Client: Which surface of this HIT domain-containing protein does my minibinder cover?

Target sequence: MVNFLRAPKKSIIYEDDILYVCLAKKPIAVGHTIVVFKQDVSDLSKLPDRDYDYLMDTVFATRNGLMKTLKVKKVYLVYMDETKHVHWHLIPRYKEKGFDVFKKASDILQDFSLADKIKKNLVFIKDERF

Starting binder: MVEFTPELVERIKEKFPHFADLAERLANGEKMSPELLIMYIDAASFVDLDDPDGQAFVEYIEQQR

Consultant: It covers strands and the loops around them. The binder's third helix runs from a nonpolar patch around target Tyr20, Ile34 and Val36, past His87 and His89, to Met80 and Phe102. Binder His18 and Phe19 reach target Phe4 and Thr83 from a loop. All structures and outcomes here come from computation, not measurement.

Client: How would a mutant carrying K15Y+E35K+Y40L+L49N fare against the starting design, our incumbent?

Consultant: Likely worse. Binder Glu35 lies against target Met80 and Glu82, and Tyr40 against Lys26. Lysine might ease the repulsion with Glu82, but the mutant has no reliable pose, so the cause is unclear.

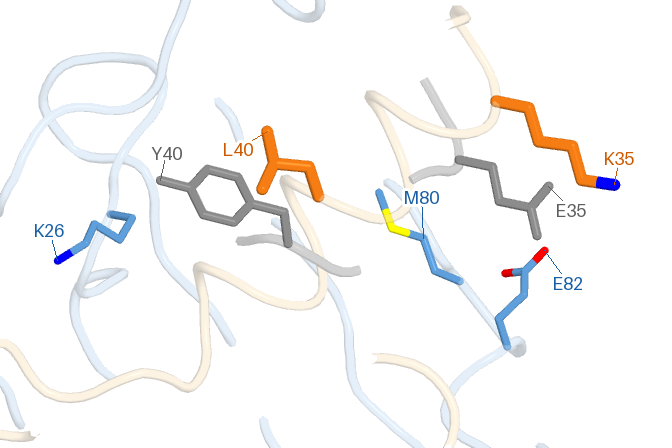
E35K and Y40L near target Lys26, Met80 and Glu82, with old side chains gray, new ones orange and target residues blue. Each close-up shows one of several predicted models, with close polar atoms joined by dashes; the text goes by what most predictions agree on, which may be fewer bonds.

Client: Which way does K15P+F16Y+E35Y+F46L shift affinity?

Consultant: Downward, by prediction, and the binding mode becomes uncertain. Binder Phe46 normally fills the patch around target Tyr20, Ile34 and Val36. Leucine may fill it less well, but proline could also disturb the binder's first helix.

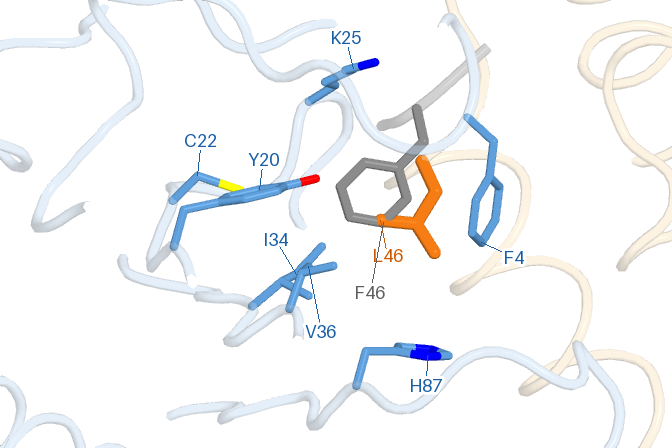
F46L beside target Phe4, Tyr20, Ile34 and Val36.

Client: Should I expect L37N+I41A+E62Q+R65H to boost binding?

Consultant: Yes, a large boost is likely, and this becomes the incumbent. Where binder Leu37 rested on target Phe102, asparagine hydrogen-bonds to the backbone of Phe102 and Lys104. Ile41 pressed against target Ile28, His32 and His89; alanine only grazes that area. Gln62 trades a salt bridge with target Lys26 for contact with Ile108, and His65 meets Ala105. Less bulk may let the helix settle, as binder Ile38 now reaches target Ile91, but no substitution earns the credit alone.

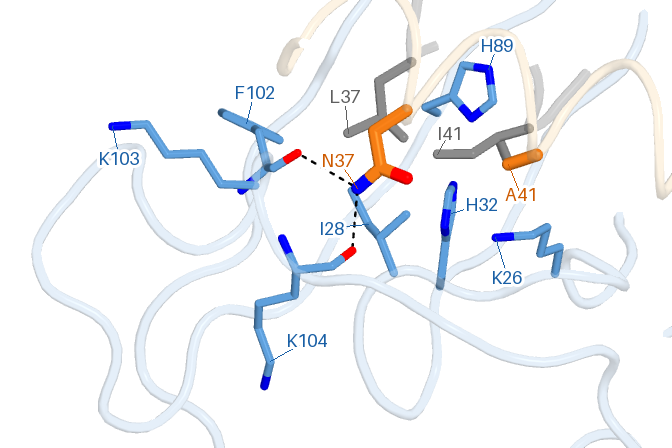
I41A and L37N near target Ile28, His32, His89, Phe102 and Lys104.

Client: How does H18W+F19W+R25K+E35R change binding?

Consultant: It is predicted to erode it. Binder His18 hydrogen-bonds to target Asp40 and the Thr83 backbone; tryptophan loses those bonds and leans on Met1, Val2, Glu82 and Thr83. The other new side chains find no steady partner. The pose shifts, and binder Ile38 leaves target Val78, His89 and Ile91, perhaps because the loop is now too bulky.

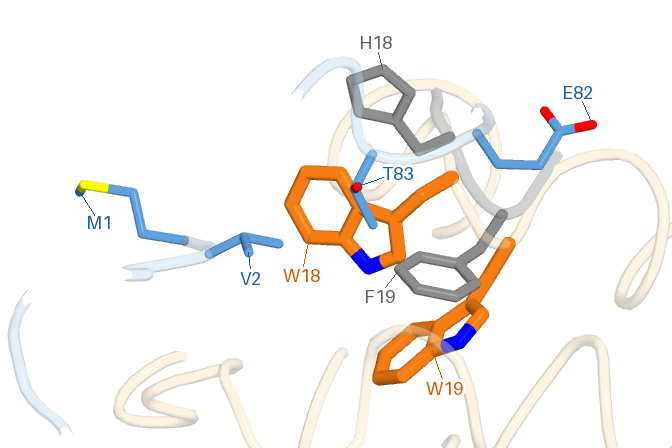
H18W and F19W near target Met1, Val2, Glu82 and Thr83, with the old binder laid onto the new pose.

Client: Does H18Q+P34V+A41Y+F46A make the association less stable?

Consultant: Yes, much less stable in the prediction, with no dependable placement. Binder His18's hydrogen bonds and Pro34's contact with target Phe102 and Lys103 are at stake. Removing the Phe46 ring probably leaves a hollow, while Tyr41 may crowd the target.

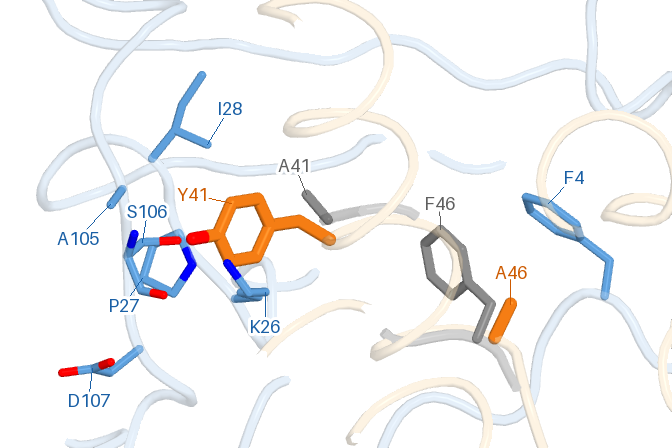
F46A and A41Y near target Phe4, Lys26 and Ile28, with the mutant laid onto the incumbent's pose.

Client: After S45T, does the binder attach better?

Consultant: Yes, it is predicted to, and this is the new incumbent. Threonine keeps serine's hydrogen bond to the target's Lys25 backbone and adds contact with Ile34. Its extra methyl group probably supplies nonpolar packing without costing the polar bond.

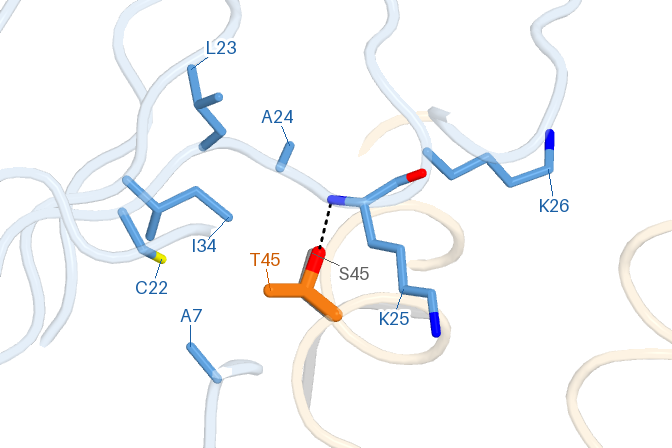
S45T beside target Ala24, Lys25 and Ile34.

Client: How would M39L+A43V+Y60F compare with that incumbent?

Consultant: Likely better, so it takes over. Binder Leu39 lies against target Met80 and Glu82, as methionine did, and positions 43 and 60 make no lasting target contact before or after. Elsewhere, binder Phe19 regains target Thr83, while Phe46 loses Cys22. These contacts do not clearly explain the gain; packing within the binder might contribute.

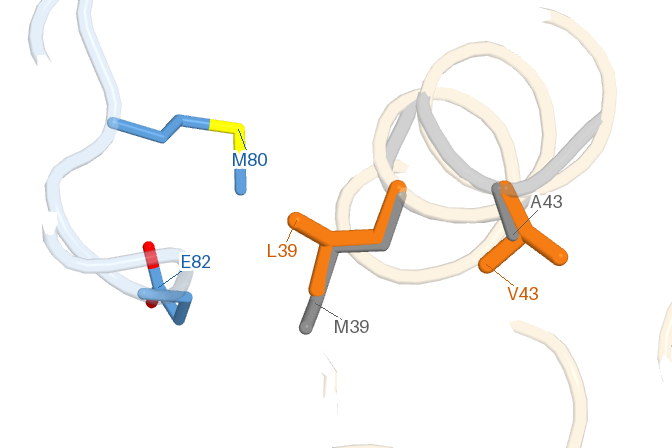
M39L and A43V with target Met80 and Glu82.

Client: In which direction does I38M+D42Y+F46N move affinity?

Consultant: Sharply downward, in the prediction, and no trustworthy pose emerges. Binder Ile38 nestles among target Met80, His89, Ile91 and Phe102, while Asp42 hydrogen-bonds to His87 and His89. Tyrosine cannot mimic that short carboxylate, and Asn46 brings a polar group to a nonpolar patch. Any of the substitutions could contribute.

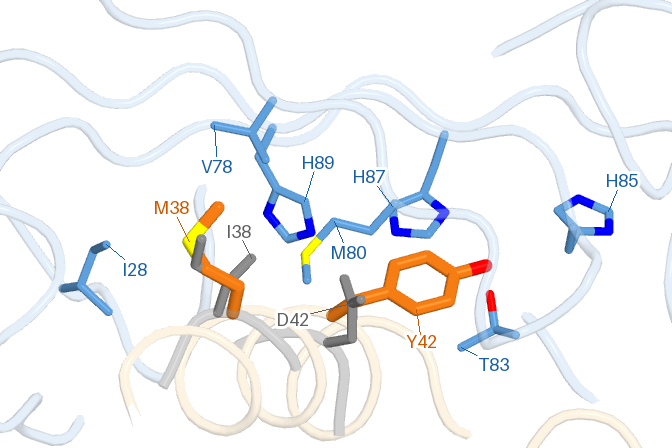
I38M and D42Y near target Met80, His87 and His89.

Client: Can I expect a boost from A44S?

Consultant: No, expect a decline. Serine touches target Lys26 just as alanine does, but its hydroxyl gains no hydrogen bond to the target, and binder His18 loses its packing against Thr83. Alanine's methyl may better suit both the helix and lysine's hydrocarbon stem.

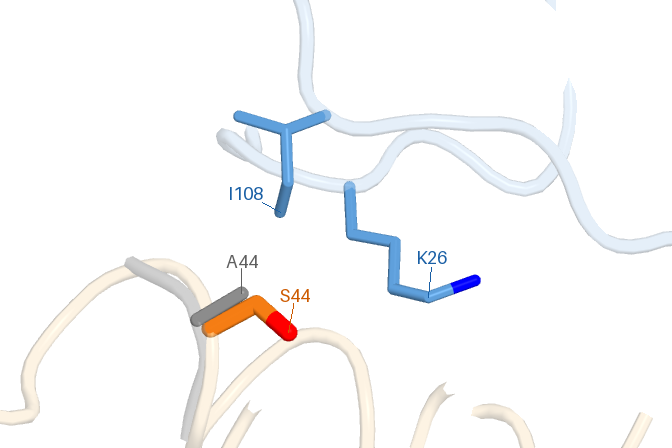
A44S beside target Lys26 and Ile108.

Client: What does F46H do to binding?

Consultant: It erodes predicted binding severely. Binder Phe46 contacts target Leu5, Arg6, Ala7, Tyr20, Ile34 and Val36. Histidine hydrogen-bonds to Tyr20 and the Phe4 backbone but gives up the aliphatic neighbors. Even with a new salt bridge from binder Asp48 to target Arg6, polar bonds apparently cannot replace that hydrophobic burial.

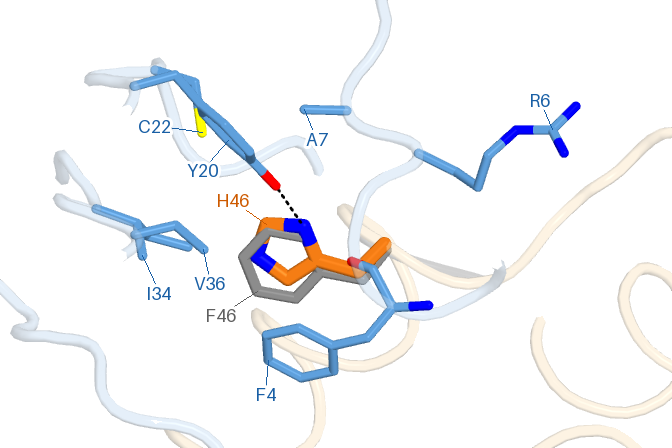
F46H among target Phe4, Tyr20, Ile34 and Val36.

Client: Is the association less stable with F19Y?

Consultant: Yes, likely far less stable. Tyrosine keeps phenylalanine's contacts with target Leu5 and Thr83, while neighboring binder His18 stops packing against Thr83. The added hydroxyl may unsettle the loop, though the contacts hardly explain so large a drop.

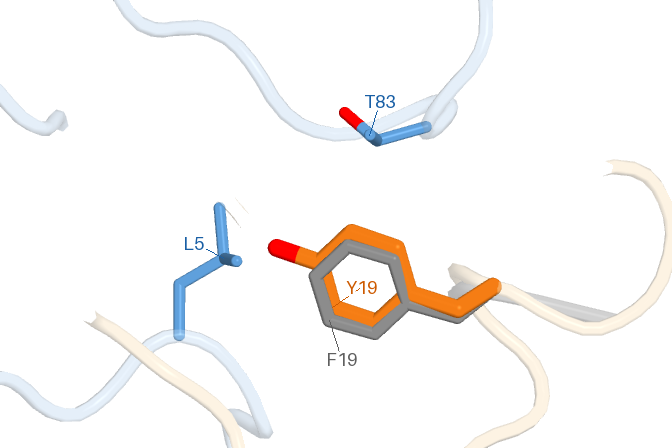
F19Y beside target Leu5 and Thr83.

Client: Does the binder attach better with A44L?

Consultant: No, it is predicted to attach much less well. Leucine keeps the contact with target Lys26 and reaches Ile108, but binder Gln62 loses its own contact with Ile108. The larger side chain seems to displace a neighbor.

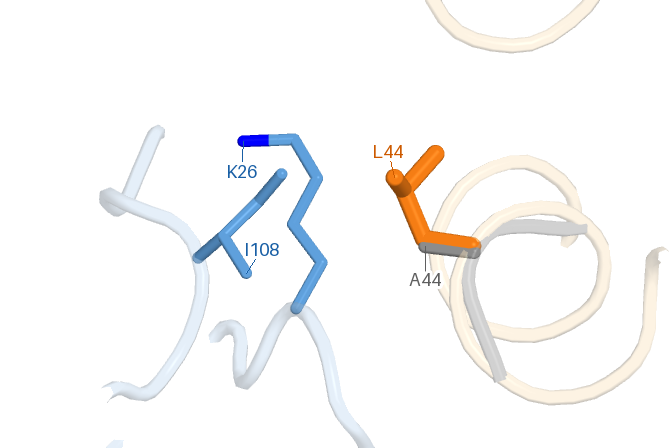
A44L between target Lys26 and Ile108.

Client: Were the binder to carry E35K+Y40F+A44G, how would it fare?

Consultant: Likely far worse than the incumbent, with its placement unresolved. Binder Tyr40 only brushes target Lys26, whereas Ala44 rests against it; glycine removes that methyl and may loosen the helix. Reversing the binder's charge near target Glu82 does not rescue this combination.

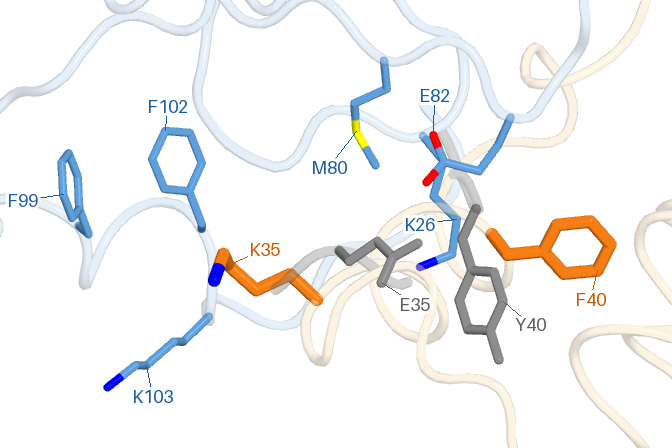
E35K and Y40F near target Lys26, Met80 and Glu82, with the mutant laid onto the incumbent's pose.

Client: Predict how F19L+E35R+L39M shifts affinity.

Consultant: It likely drops steeply, and the pose is too uncertain to read. Binder position 19 loses the ring that meets target Leu5 and Thr83, while positions 35 and 39 both change beside Met80. Arginine looks suited to target Glu82, but its own effect cannot be separated out.

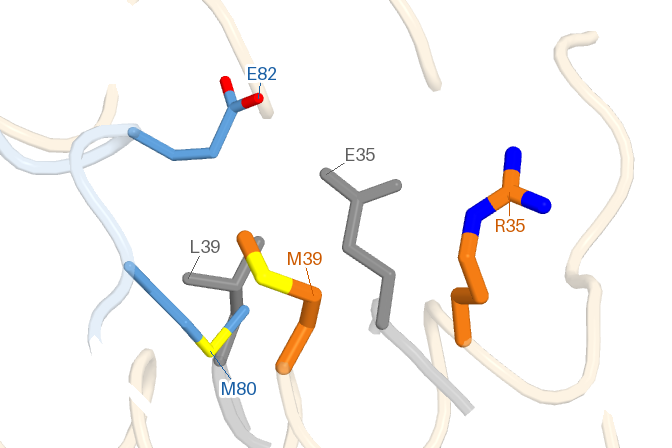
L39M and E35R beside target Met80 and Glu82.

Client: Should D21L+A41R+F46Y+L49E boost binding?

Consultant: No, expect a large decline. Binder Arg41 hydrogen-bonds to target Ser106 and the backbones of Lys26 and Lys104, Glu49 forms a salt bridge with Lys25, and Leu21 has no steady partner. However, Tyr46 retains only Leu5 and Val36 of the target patch, and binder Pro34 leaves Phe102. The lost packing plausibly outweighs the new bonds.

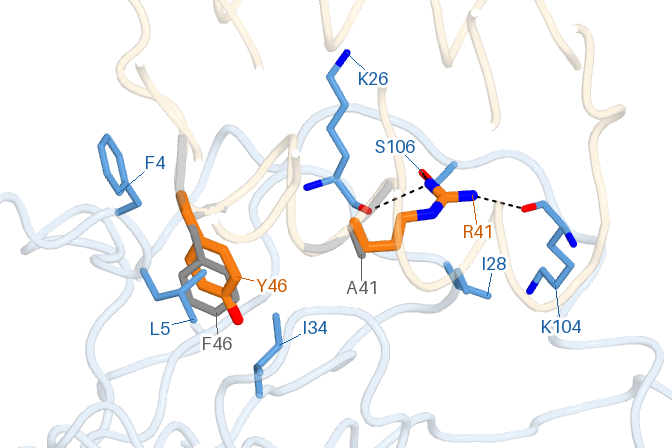
F46Y and A41R near target Leu5, Lys26, Ile34, Lys104 and Ser106.

Client: Briefly, how does D21A+I38M+D42E+F46Y change binding?

Consultant: It is expected to weaken it greatly, leaving no credible arrangement. Binder Glu42 keeps aspartate's charge but may be too long for target His87 and His89. With the packing side chains at 38 and 46 also changed, that remains a guess.

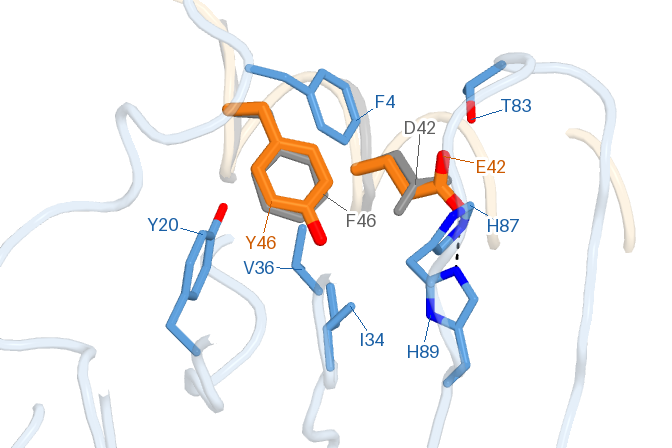
F46Y and D42E near target Tyr20, Val36, His87 and His89.

Client: Does A44K destabilize the association?

Consultant: Yes, greatly, according to the prediction. Lysine still touches target Lys26 and adds a hydrogen bond to Ser106, but binder Gln62 loses Ile108, as it does with Leu44. Crowding is the likely shared problem, and positive charge beside Lys26 may add to it.

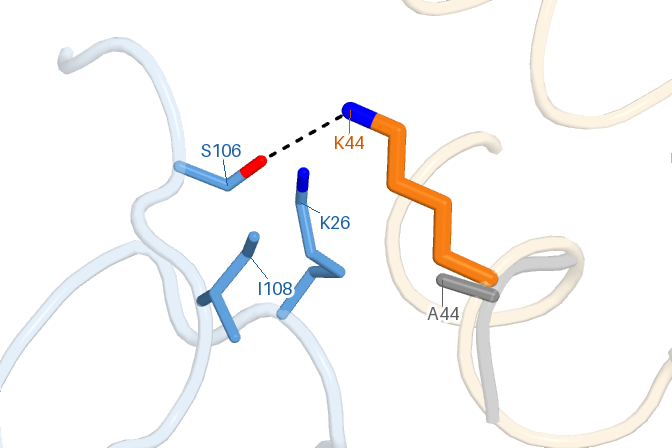
A44K near target Lys26, Ser106 and Ile108.

Client: Would the binder attach better after I38R+F46Y+V58I?

Consultant: No, likely far less well, and where it sits is in doubt. Binder Val58 only skims target Ile108. The likelier culprits are Arg38, bringing charge among target Met80, Ile91 and Phe102, and Tyr46, bringing a hydroxyl to the patch around Val36.

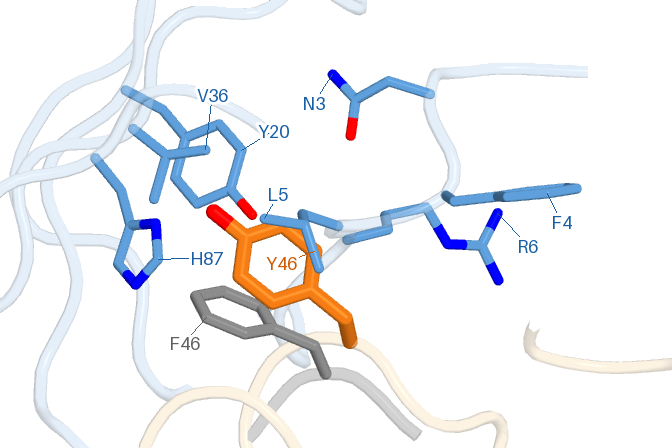
F46Y near target Leu5, Tyr20 and Val36, with the mutant laid onto the incumbent's pose.

Client: How would P17D+D42A+A44M fare against the incumbent?

Consultant: Likely far worse, with no convincing pose. Binder Pro17 normally rests on target Phe4, Ala42 cannot make aspartate's hydrogen bonds to target His87 and His89, and Met44 adds bulk beside target Lys26. Each could plausibly hurt.

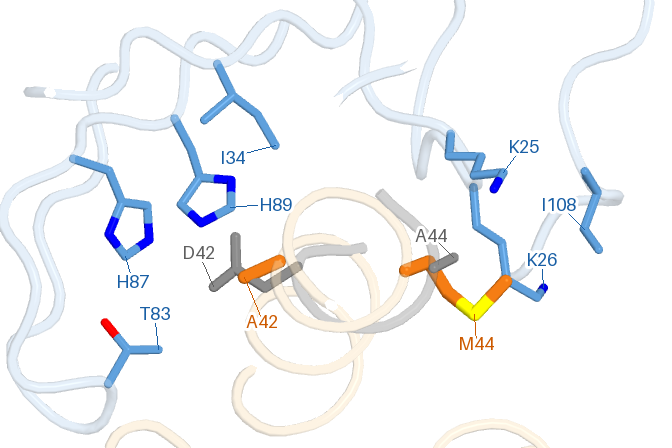
D42A and A44M near target Lys26, His87, His89 and Ile108.

Client: Which design is best overall, and what does this target want?

Consultant: The best carries L37N+M39L+I41A+A43V+S45T+Y60F+E62Q+R65H. It has a confidently modelled interface and is predicted to bind far better than the start.

Final binder: MVEFTPELVERIKEKFPHFADLAERLANGEKMSPELNILYADVATFVDLDDPDGQAFVEFIQQQH

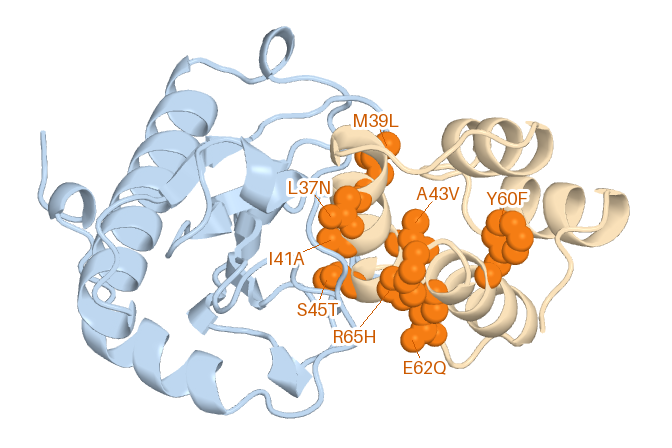
The final complex, target pale blue and binder pale orange, with side chains that differ from the start as orange spheres.

Consultant: The predictions favor a closely fitting third helix. On the binder, keep Phe46 in the patch around target Ile34 and Val36, Thr45 bonding to the Lys25 backbone while touching Ile34, and small, nonpolar Ala44 against Lys26. In the binder's loop, phenylalanine is preferred to tyrosine at 19. Single substitutions support these choices.

The evidence is less direct for binder Ile38 among target Met80, Ile91 and Phe102, Asp42 at His87 and His89, His18 at Asp40 and Thr83, and Asn37 at the Phe102 and Lys104 backbone. Ala41 and Leu39 likewise succeed only in combinations.

The predictions argue against polar groups at binder position 46, bulk or a hydroxyl at 44, and probably bulk at 41. Added hydrogen bonds and salt bridges bring no predicted gain in mutants that also give up close nonpolar packing.